# Shaping a Minibinder Against a Panacea Domain Protein

The target is a Panacea domain-containing protein from Sneathia, and the sequence used may represent one domain of it. The site combines a helical surface of aromatic, polar and basic side chains with two neighbouring loops.

Target sequence: MEYDVLKIAKWLIKYNNFKNETEGEDLITNLKLQKLLYYAQSMSLGFNNKKIFSDRFEPWQHGPVLRKVYDEYKCYGSNGIEYTGENIKLDDETEEILKTTYEYFGKHSAWGLRNLTHSEKPWINAYRLSNLPENIAKEIYIDENEMKEQFIDKYI

Starting minibinder, 94 residues: MKKSLKELFEEYLEEHGEEKAELMKKIEITDEEAEKMRKELKKFSKVLAEHGYGEPLDVSKLSKSKLFALQDIKNDMKRSFSDEENEEIWKKLR

Predicted starting complex, target first:
């Protein structure tokens, strides 16, 4: 059930790249990819009480970030990401979550999604904790129960 | 010539200062925590001055929101993997 998060990232990129080709949507950036992954995991927790991937989000300045995914795509800087690899097969439940996330949250700009996360408890609480002096050397992650509760309260 | 820490800080505050101030209404830190942050950020400022980022900043009168803003700059610099100078600076702050 849980996937390698890079597989999920590639699926979202490929889905976006198809929309870019057929409908002229902008290519997805690293910043936007991170936020869509965050809301996809939150949506899966909220609707299905399940995680899509085991990786945990860090509360960076510009919103939630998966370091593994950030490192994979940092070479693009702020530019759009292209995926030219093979088709990516996921189970139906996971694909439905990713498509729904893309269609609902993907209509926002990357900066719009960043601002949305800044208004929500999961990021705010983790951001505070990560900046406390006693925590500077620690890896602080966004609390998954808070992600689930926030998603249910605001979007379901 | 690279931007001074003062220039980076002023640019950050111009772009994000109002947002940061509003966010700080939702974040509580104690005066003791703020003072510990000032001590660490003073050290950070001095290390950057040694590496060509201009004069050290006076952090003694920074509001809590400005302390967090400066912390954001520090964290952004620490997260860069492509900057050898940033790696050297980070070692000194451990």

On the target, the helical surface includes Arg114, His118, Trp123, Tyr127, Arg128 and Asn131. One loop carries Trp60 and Gln61, and the other runs from Leu132 to Ile136. All structures and effects on binding come from computational prediction and assessment of the complex, without measurement. Each round applies two binder mutations to the current lead, initially the starting design, and is judged against it.

## The surface around target Tyr127 and its flanks

Round 1 combines I27W and R79F, and predicted binding is greatly reduced. In the current lead, the binder's loop residue Ile27 rests against target Tyr127 and Arg128, while its Arg79, in helix 4, lies against target Trp60. The variant cannot be placed reliably, so crowding by the new rings is only a possible cause.

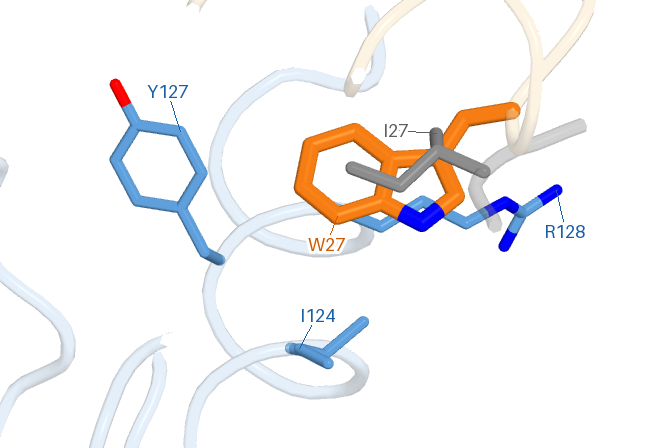
I27W beside target Ile124, Tyr127 and Arg128, with the old side chain in gray, the new one in orange and target residues in blue. Dashes in these pictures mark polar contacts in a single prediction; the text counts only contacts that most of the models share.

With K20F and F68Y in round 2, the modelled interaction gets much weaker. Binder Lys20, in helix 2, donates a hydrogen bond to target Tyr127, and binder Phe68, in helix 4, covers target Tyr127 and Asn131. Phenylalanine cannot supply the lysine's bond, although no dependable complex emerges to show whether this matters.

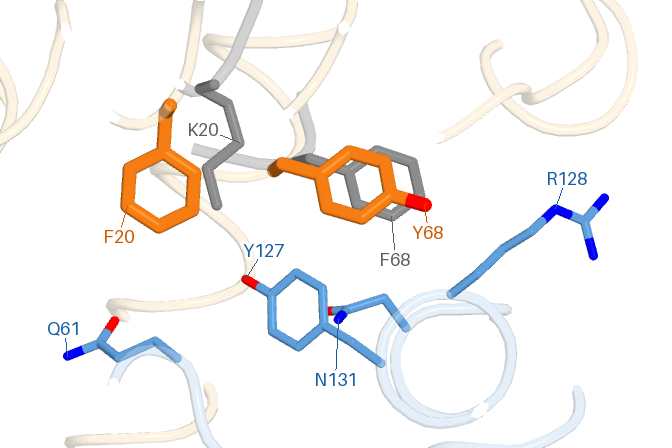
F68Y and K20F with target Gln61, Tyr127, Arg128 and Asn131.

Round 3, E33K with F68L, is predicted to be very damaging. Binder Glu33, in helix 3, sits near target Glu134, so reversing its charge could in principle relieve repulsion. Leucine, meanwhile, removes the ring facing target Tyr127. The variant's position is too uncertain to separate these effects.

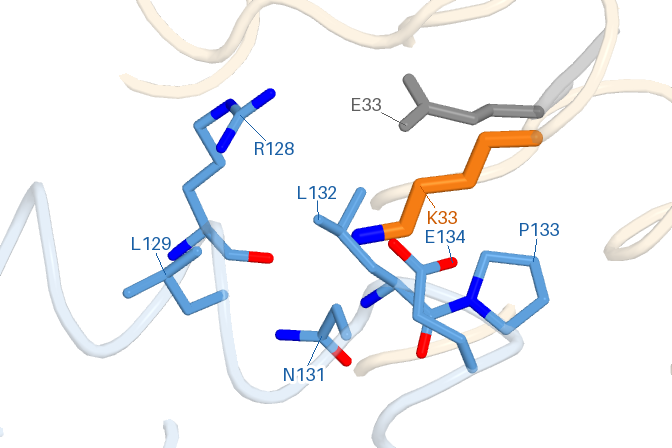
E33K, overlaid on the earlier design's pose, near target Arg128, Leu132 and Glu134.

E33R and R79L, in round 4, are predicted to impair binding severely. Each removes a pairing of like charges, with target Glu134 and Arg67 respectively, yet no convincing arrangement results. Nearby charge alone seems a poor guide here.

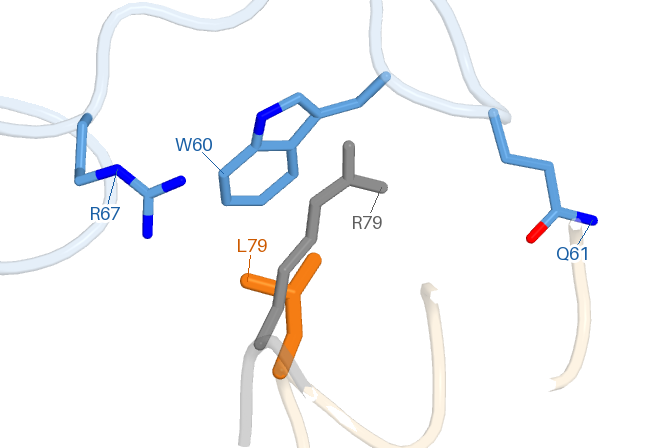
R79L, overlaid on the earlier design's pose, with target Trp60, Gln61 and Arg67.

Round 5 introduces K20V and I29F, a pair predicted to be very harmful. Valine cannot hydrogen-bond to target Tyr127, and phenylalanine enlarges a binder loop residue that only grazes target Leu132. The new contacts are unresolved, and the starting design remains the current lead.

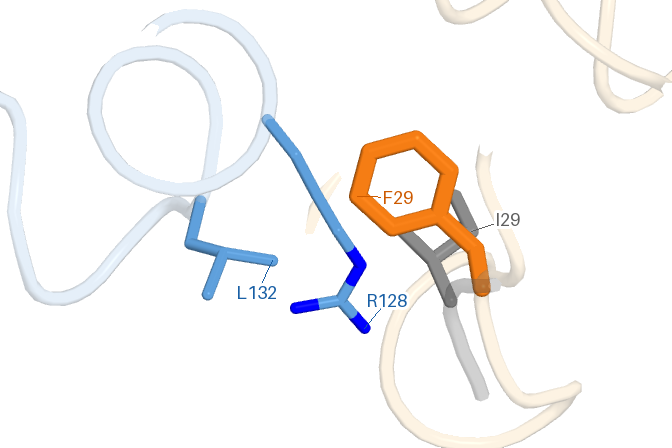
I29F near target Arg128 and Leu132.

In round 6, L23V and Q71M are predicted to improve binding. In helix 2, the smaller Val23 retains contact with target Trp123 and Tyr127. In helix 4, Met71 gives up glutamine's hydrogen bond to the backbone of target Asn131, but still lies against that residue and also reaches target Pro133 and Ile136. A flexible, nonpolar chain plausibly suits this hydrophobic patch. Elsewhere, binder His16 and Asp72 gain hydrogen bonds to target Arg114 and Gln61, respectively. Both mutations are carried forward.

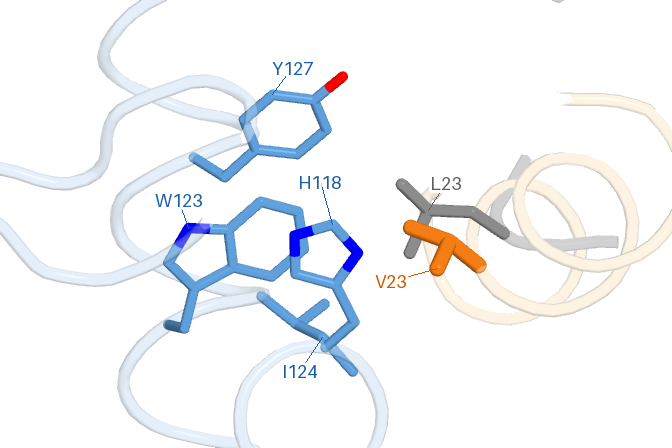
L23V among target His118, Trp123, Ile124 and Tyr127.

## The helical face from target Arg114 to Asn131

Round 7 pairs E19Q with F68Y, and predicted binding falls sharply. Binder Glu19, in helix 2, forms a salt bridge with target Arg114 and a hydrogen bond with target His118; neutral glutamine loses both. Binder Tyr68 keeps the ring's packing and adds hydrogen bonds to target Asn131 and the backbone of target Tyr127 and Arg128. Either these fail to offset the loss, or the hydroxyl has a cost of its own.

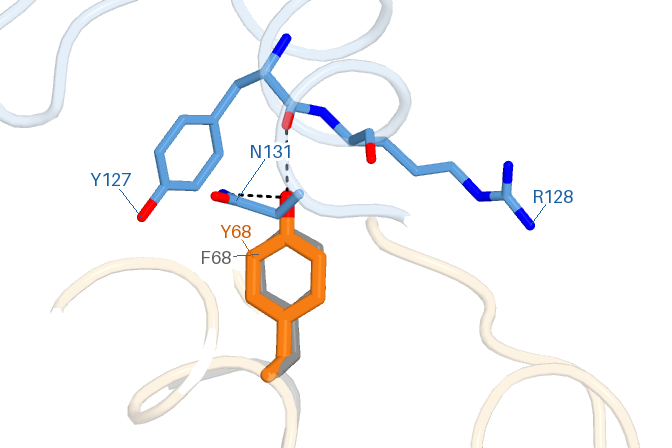
F68Y against target Tyr127, Arg128 and Asn131.

V23F and F68L make the modelled interaction far weaker in round 8. One adds a ring beside target Trp123 and Tyr127, while the other removes a ring from target Tyr127, Arg128 and Asn131. A mismatch of shape is plausible, but there is no trustworthy complex to inspect.

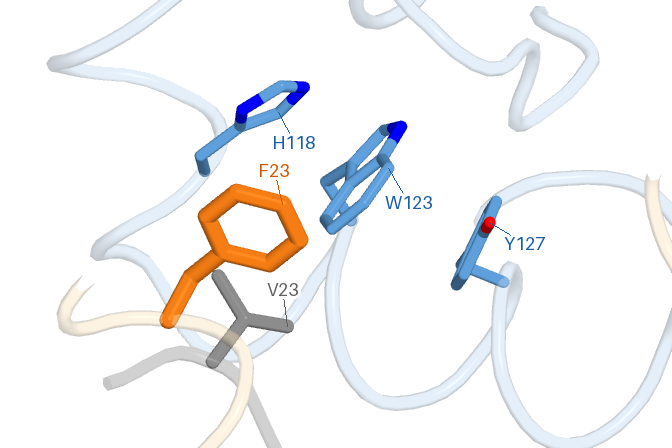
V23F beside target His118, Trp123 and Tyr127.

Round 9, E15R with K26L, is predicted to be strongly damaging. Binder Glu15, in helix 1, only brushes target Trp111, and arginine finds no lasting partner. In helix 2, Leu26 meets target Ile124 as lysine did. The bond from binder His16 to target Arg114 disappears, as does the packing of binder Asp72 against target Gln61, suggesting an indirect effect.

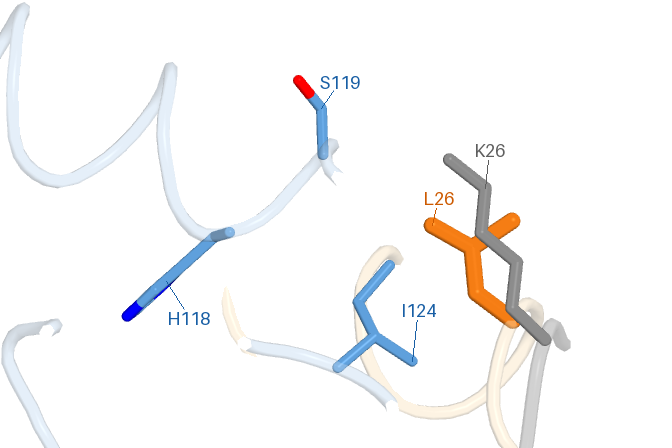
K26L with target His118, Ser119 and Ile124.

Round 10 brings H16W and D76Q, which are predicted to be advantageous. In helix 1, Trp16 exchanges histidine's bond to target Arg114 for broad contact with target Gln61, His118, Trp123 and Tyr127. Its large indole ring appears well suited to this aromatic surface. In helix 4, Gln76 hydrogen-bonds to target Gln61, which the shorter aspartate simply rested against. Binder Val23 loses contact with target Tyr127, and binder Asp72 with target Gln61. Both mutations join the current lead, with the credit shared.

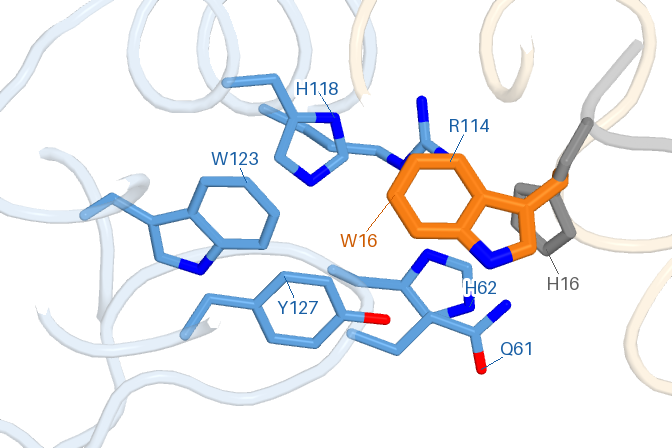
H16W among target Gln61, Arg114, His118, Trp123 and Tyr127.

## Target Arg128 and the Pro133 loop

With E15Y and E33I in round 11, predicted binding is much reduced. Binder Tyr15 makes no stable contact. In the current lead, binder Glu33 now forms a salt bridge with target Arg128 and leans on target Leu132, whereas isoleucine touches target Pro133 instead. Losing the charge pair may outweigh the new contacts that helix 3 makes along the target loop.

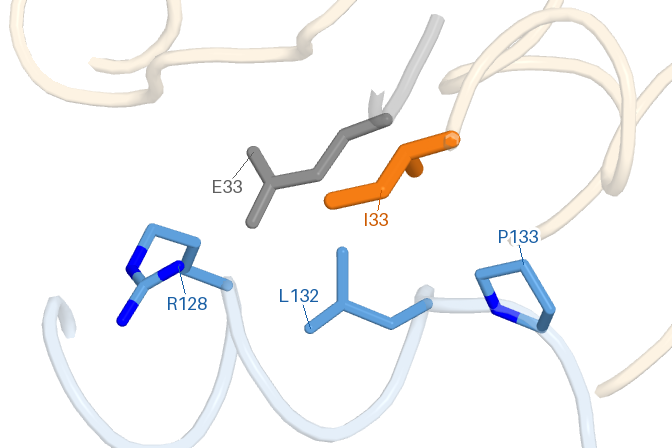
E33I near target Arg128, Leu132 and Pro133.

I27V and F68Y, in round 12, are predicted to be highly harmful. The shorter binder Val27 still meets target Arg128 but no longer reaches target Tyr127. Binder Tyr68 makes the same extra hydrogen bonds as in round 7. Taking its hydroxyl out of water may cost more than those bonds return, although tyrosine is never tested alone.

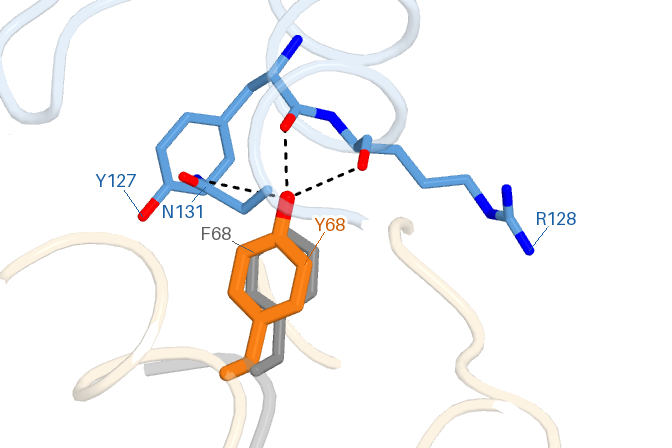
F68Y with target Tyr127, Arg128 and Asn131.

Round 13 combines K36E and E40F, and the modelled interaction gets stronger. In helix 3, Lys36 lay against target Pro133; glutamate instead hydrogen-bonds to target Asn135 and contacts target Ile136. Binder Glu40 scarcely reached target Pro133, and phenylalanine has no consistent partner. Binder Met37 gains contact with target Leu132 and binder Lys78 forms a salt bridge with target Glu134, while binder Met71 and Trp90 leave target Ile136. The pair may seat the binder better along this loop, and both mutations are kept.

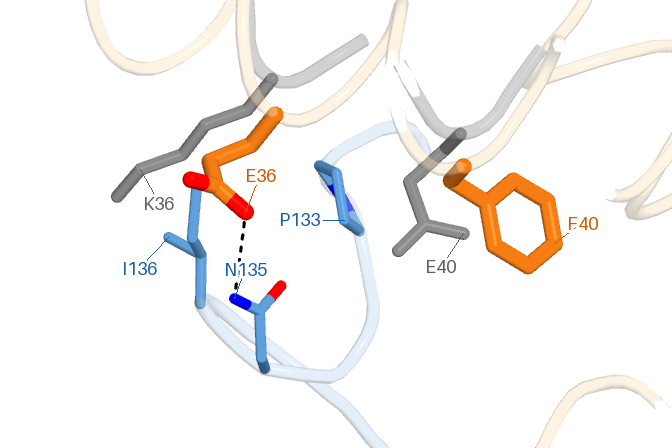
K36E and E40F with target Pro133, Asn135 and Ile136.

## Binder helix 4 and the surrounding contacts

In round 14, E33G and R79V are predicted to impair binding greatly. Glycine cannot form the salt bridge to target Arg128 and tends to destabilize helices. Valine lacks the long chain that binder Arg79 lays against target Trp60 and Arg67. Either could contribute, but the variant has no reliable placement.

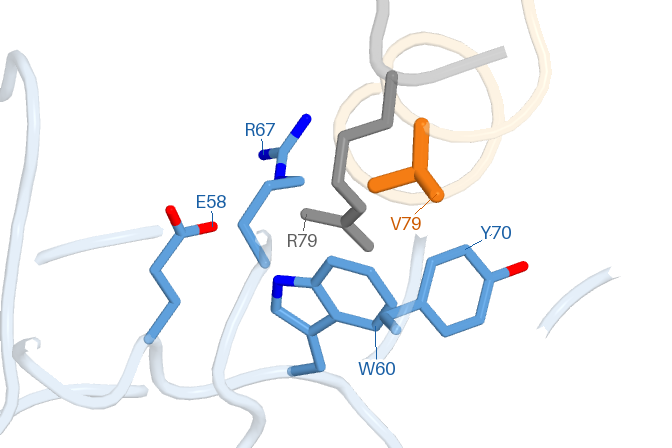
R79V near target Glu58, Trp60, Arg67 and Tyr70.

D72P and K78V, in round 15, are predicted to be severely damaging. Within helix 4, proline removes the hydrogen bonds from Asp72 to target Tyr127 and Asn131, and valine removes the salt bridge to target Glu134. Binder Asn75 also loses its bonds to target Ser130 and Asn131, consistent with proline distorting the helix.

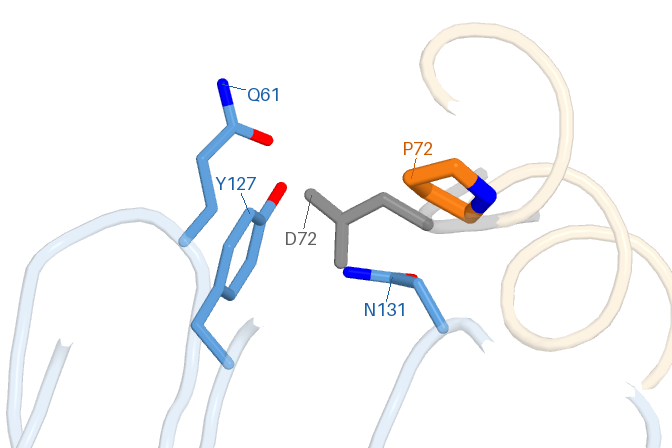
D72P beside target Gln61, Tyr127 and Asn131.

Round 16 introduces E15Y and M71I, and predicted binding drops steeply. Binder position 15 remains peripheral. Binder Ile71 touches target Asn131 but, unlike methionine, misses target Pro133, perhaps because the branched chain has less reach. Binder Val23 also shifts its contact from target His118 to Tyr127.

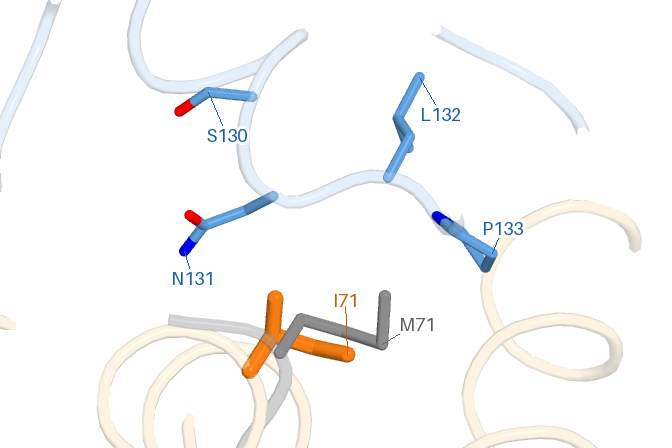
M71I with target Ser130, Asn131, Leu132 and Pro133.

With Y12I and I27F in round 17, the modelled interaction becomes much weaker. Binder Tyr12, in helix 1, contacts target Gln61 and hydrogen-bonds to target Tyr127; isoleucine does neither. Binder Phe27 extends the loop's contacts to target Trp123 and Ile124, but binder Val23 loses target His118 and Trp123. The larger ring may gain its surface at a neighbour's expense.

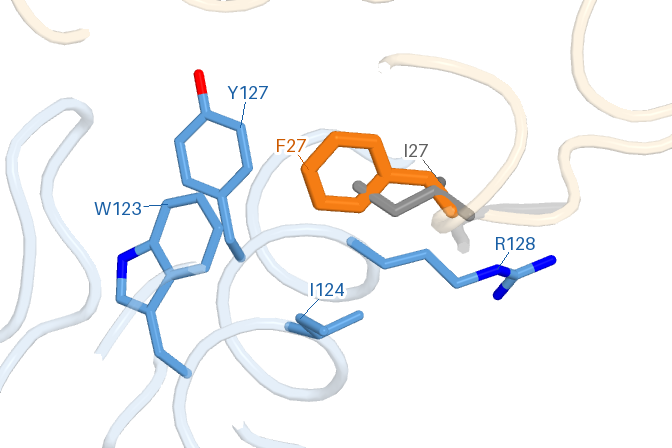
I27F against target Trp123, Ile124, Tyr127 and Arg128.

Round 18, E36S with M71W, is predicted to be very harmful. Serine may be too short to keep the bond to target Asn135, and tryptophan too bulky for methionine's place beside target Asn131 and Pro133. Without a well-defined complex, both explanations remain conjecture.

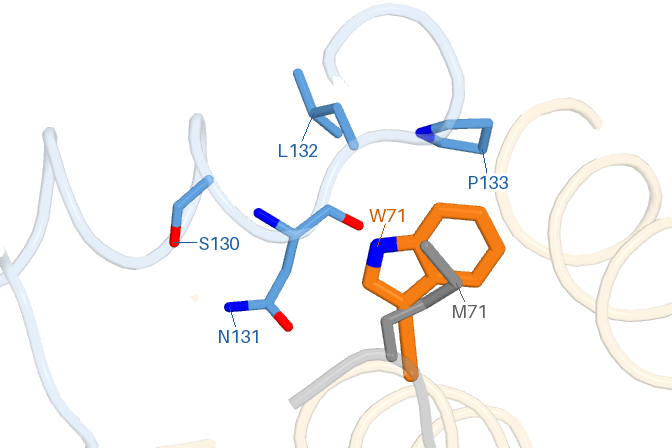
M71W near target Ser130, Asn131, Leu132 and Pro133.

## The interface as a whole

The best design is the lead from round 13, carrying H16W, L23V, K36E, E40F, Q71M and D76Q. Its interface is modelled with confidence, and its predicted binding is greatly improved over the start.

Its sequence: MKKSLKELFEEYLEEWGEEKAEVMKKIEITDEEAEEMRKFLKKFSKVLAEHGYGEPLDVSKLSKSKLFALMDIKNQMKRSFSDEENEEIWKKLR

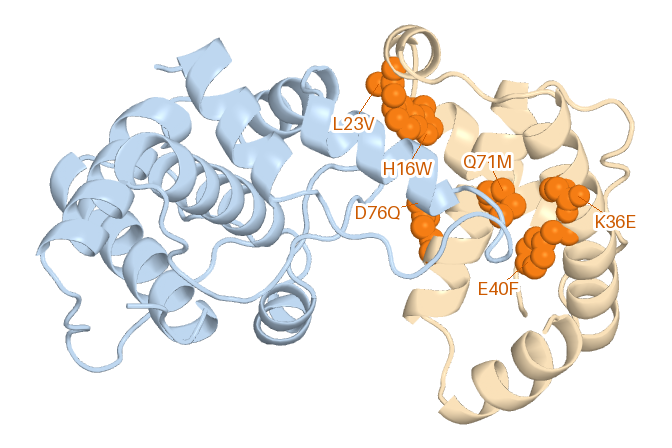
The whole final complex, with the target in pale blue, the binder in pale orange and side chains that differ from the start as orange spheres.

Because mutations come in pairs, preferences at single positions are inferences. The predictions favor a binder that covers the target's helical face with Tyr12, a broad ring at Trp16, compact aliphatic chains at Val23 and Ile27, and an unsubstituted ring at Phe68. Along the target's Pro133 loop, they favor flexible, nonpolar binder Met37 and Met71, with a hydrogen-bond acceptor at binder Glu36.

Around this packing, they favor salt bridges from binder Glu19, Glu33 and Lys78 to target Arg114, Arg128 and Glu134, respectively. Binder helix 4 supplies polar Asp72, Asn75 and Gln76 for target Tyr127, Asn131 and Gln61, and the long Arg79 for target Trp60. The predictions argue against removing these charged residues, placing proline or glycine in the contacting helices, and adding bulky rings at binder positions 23, 27 or 71.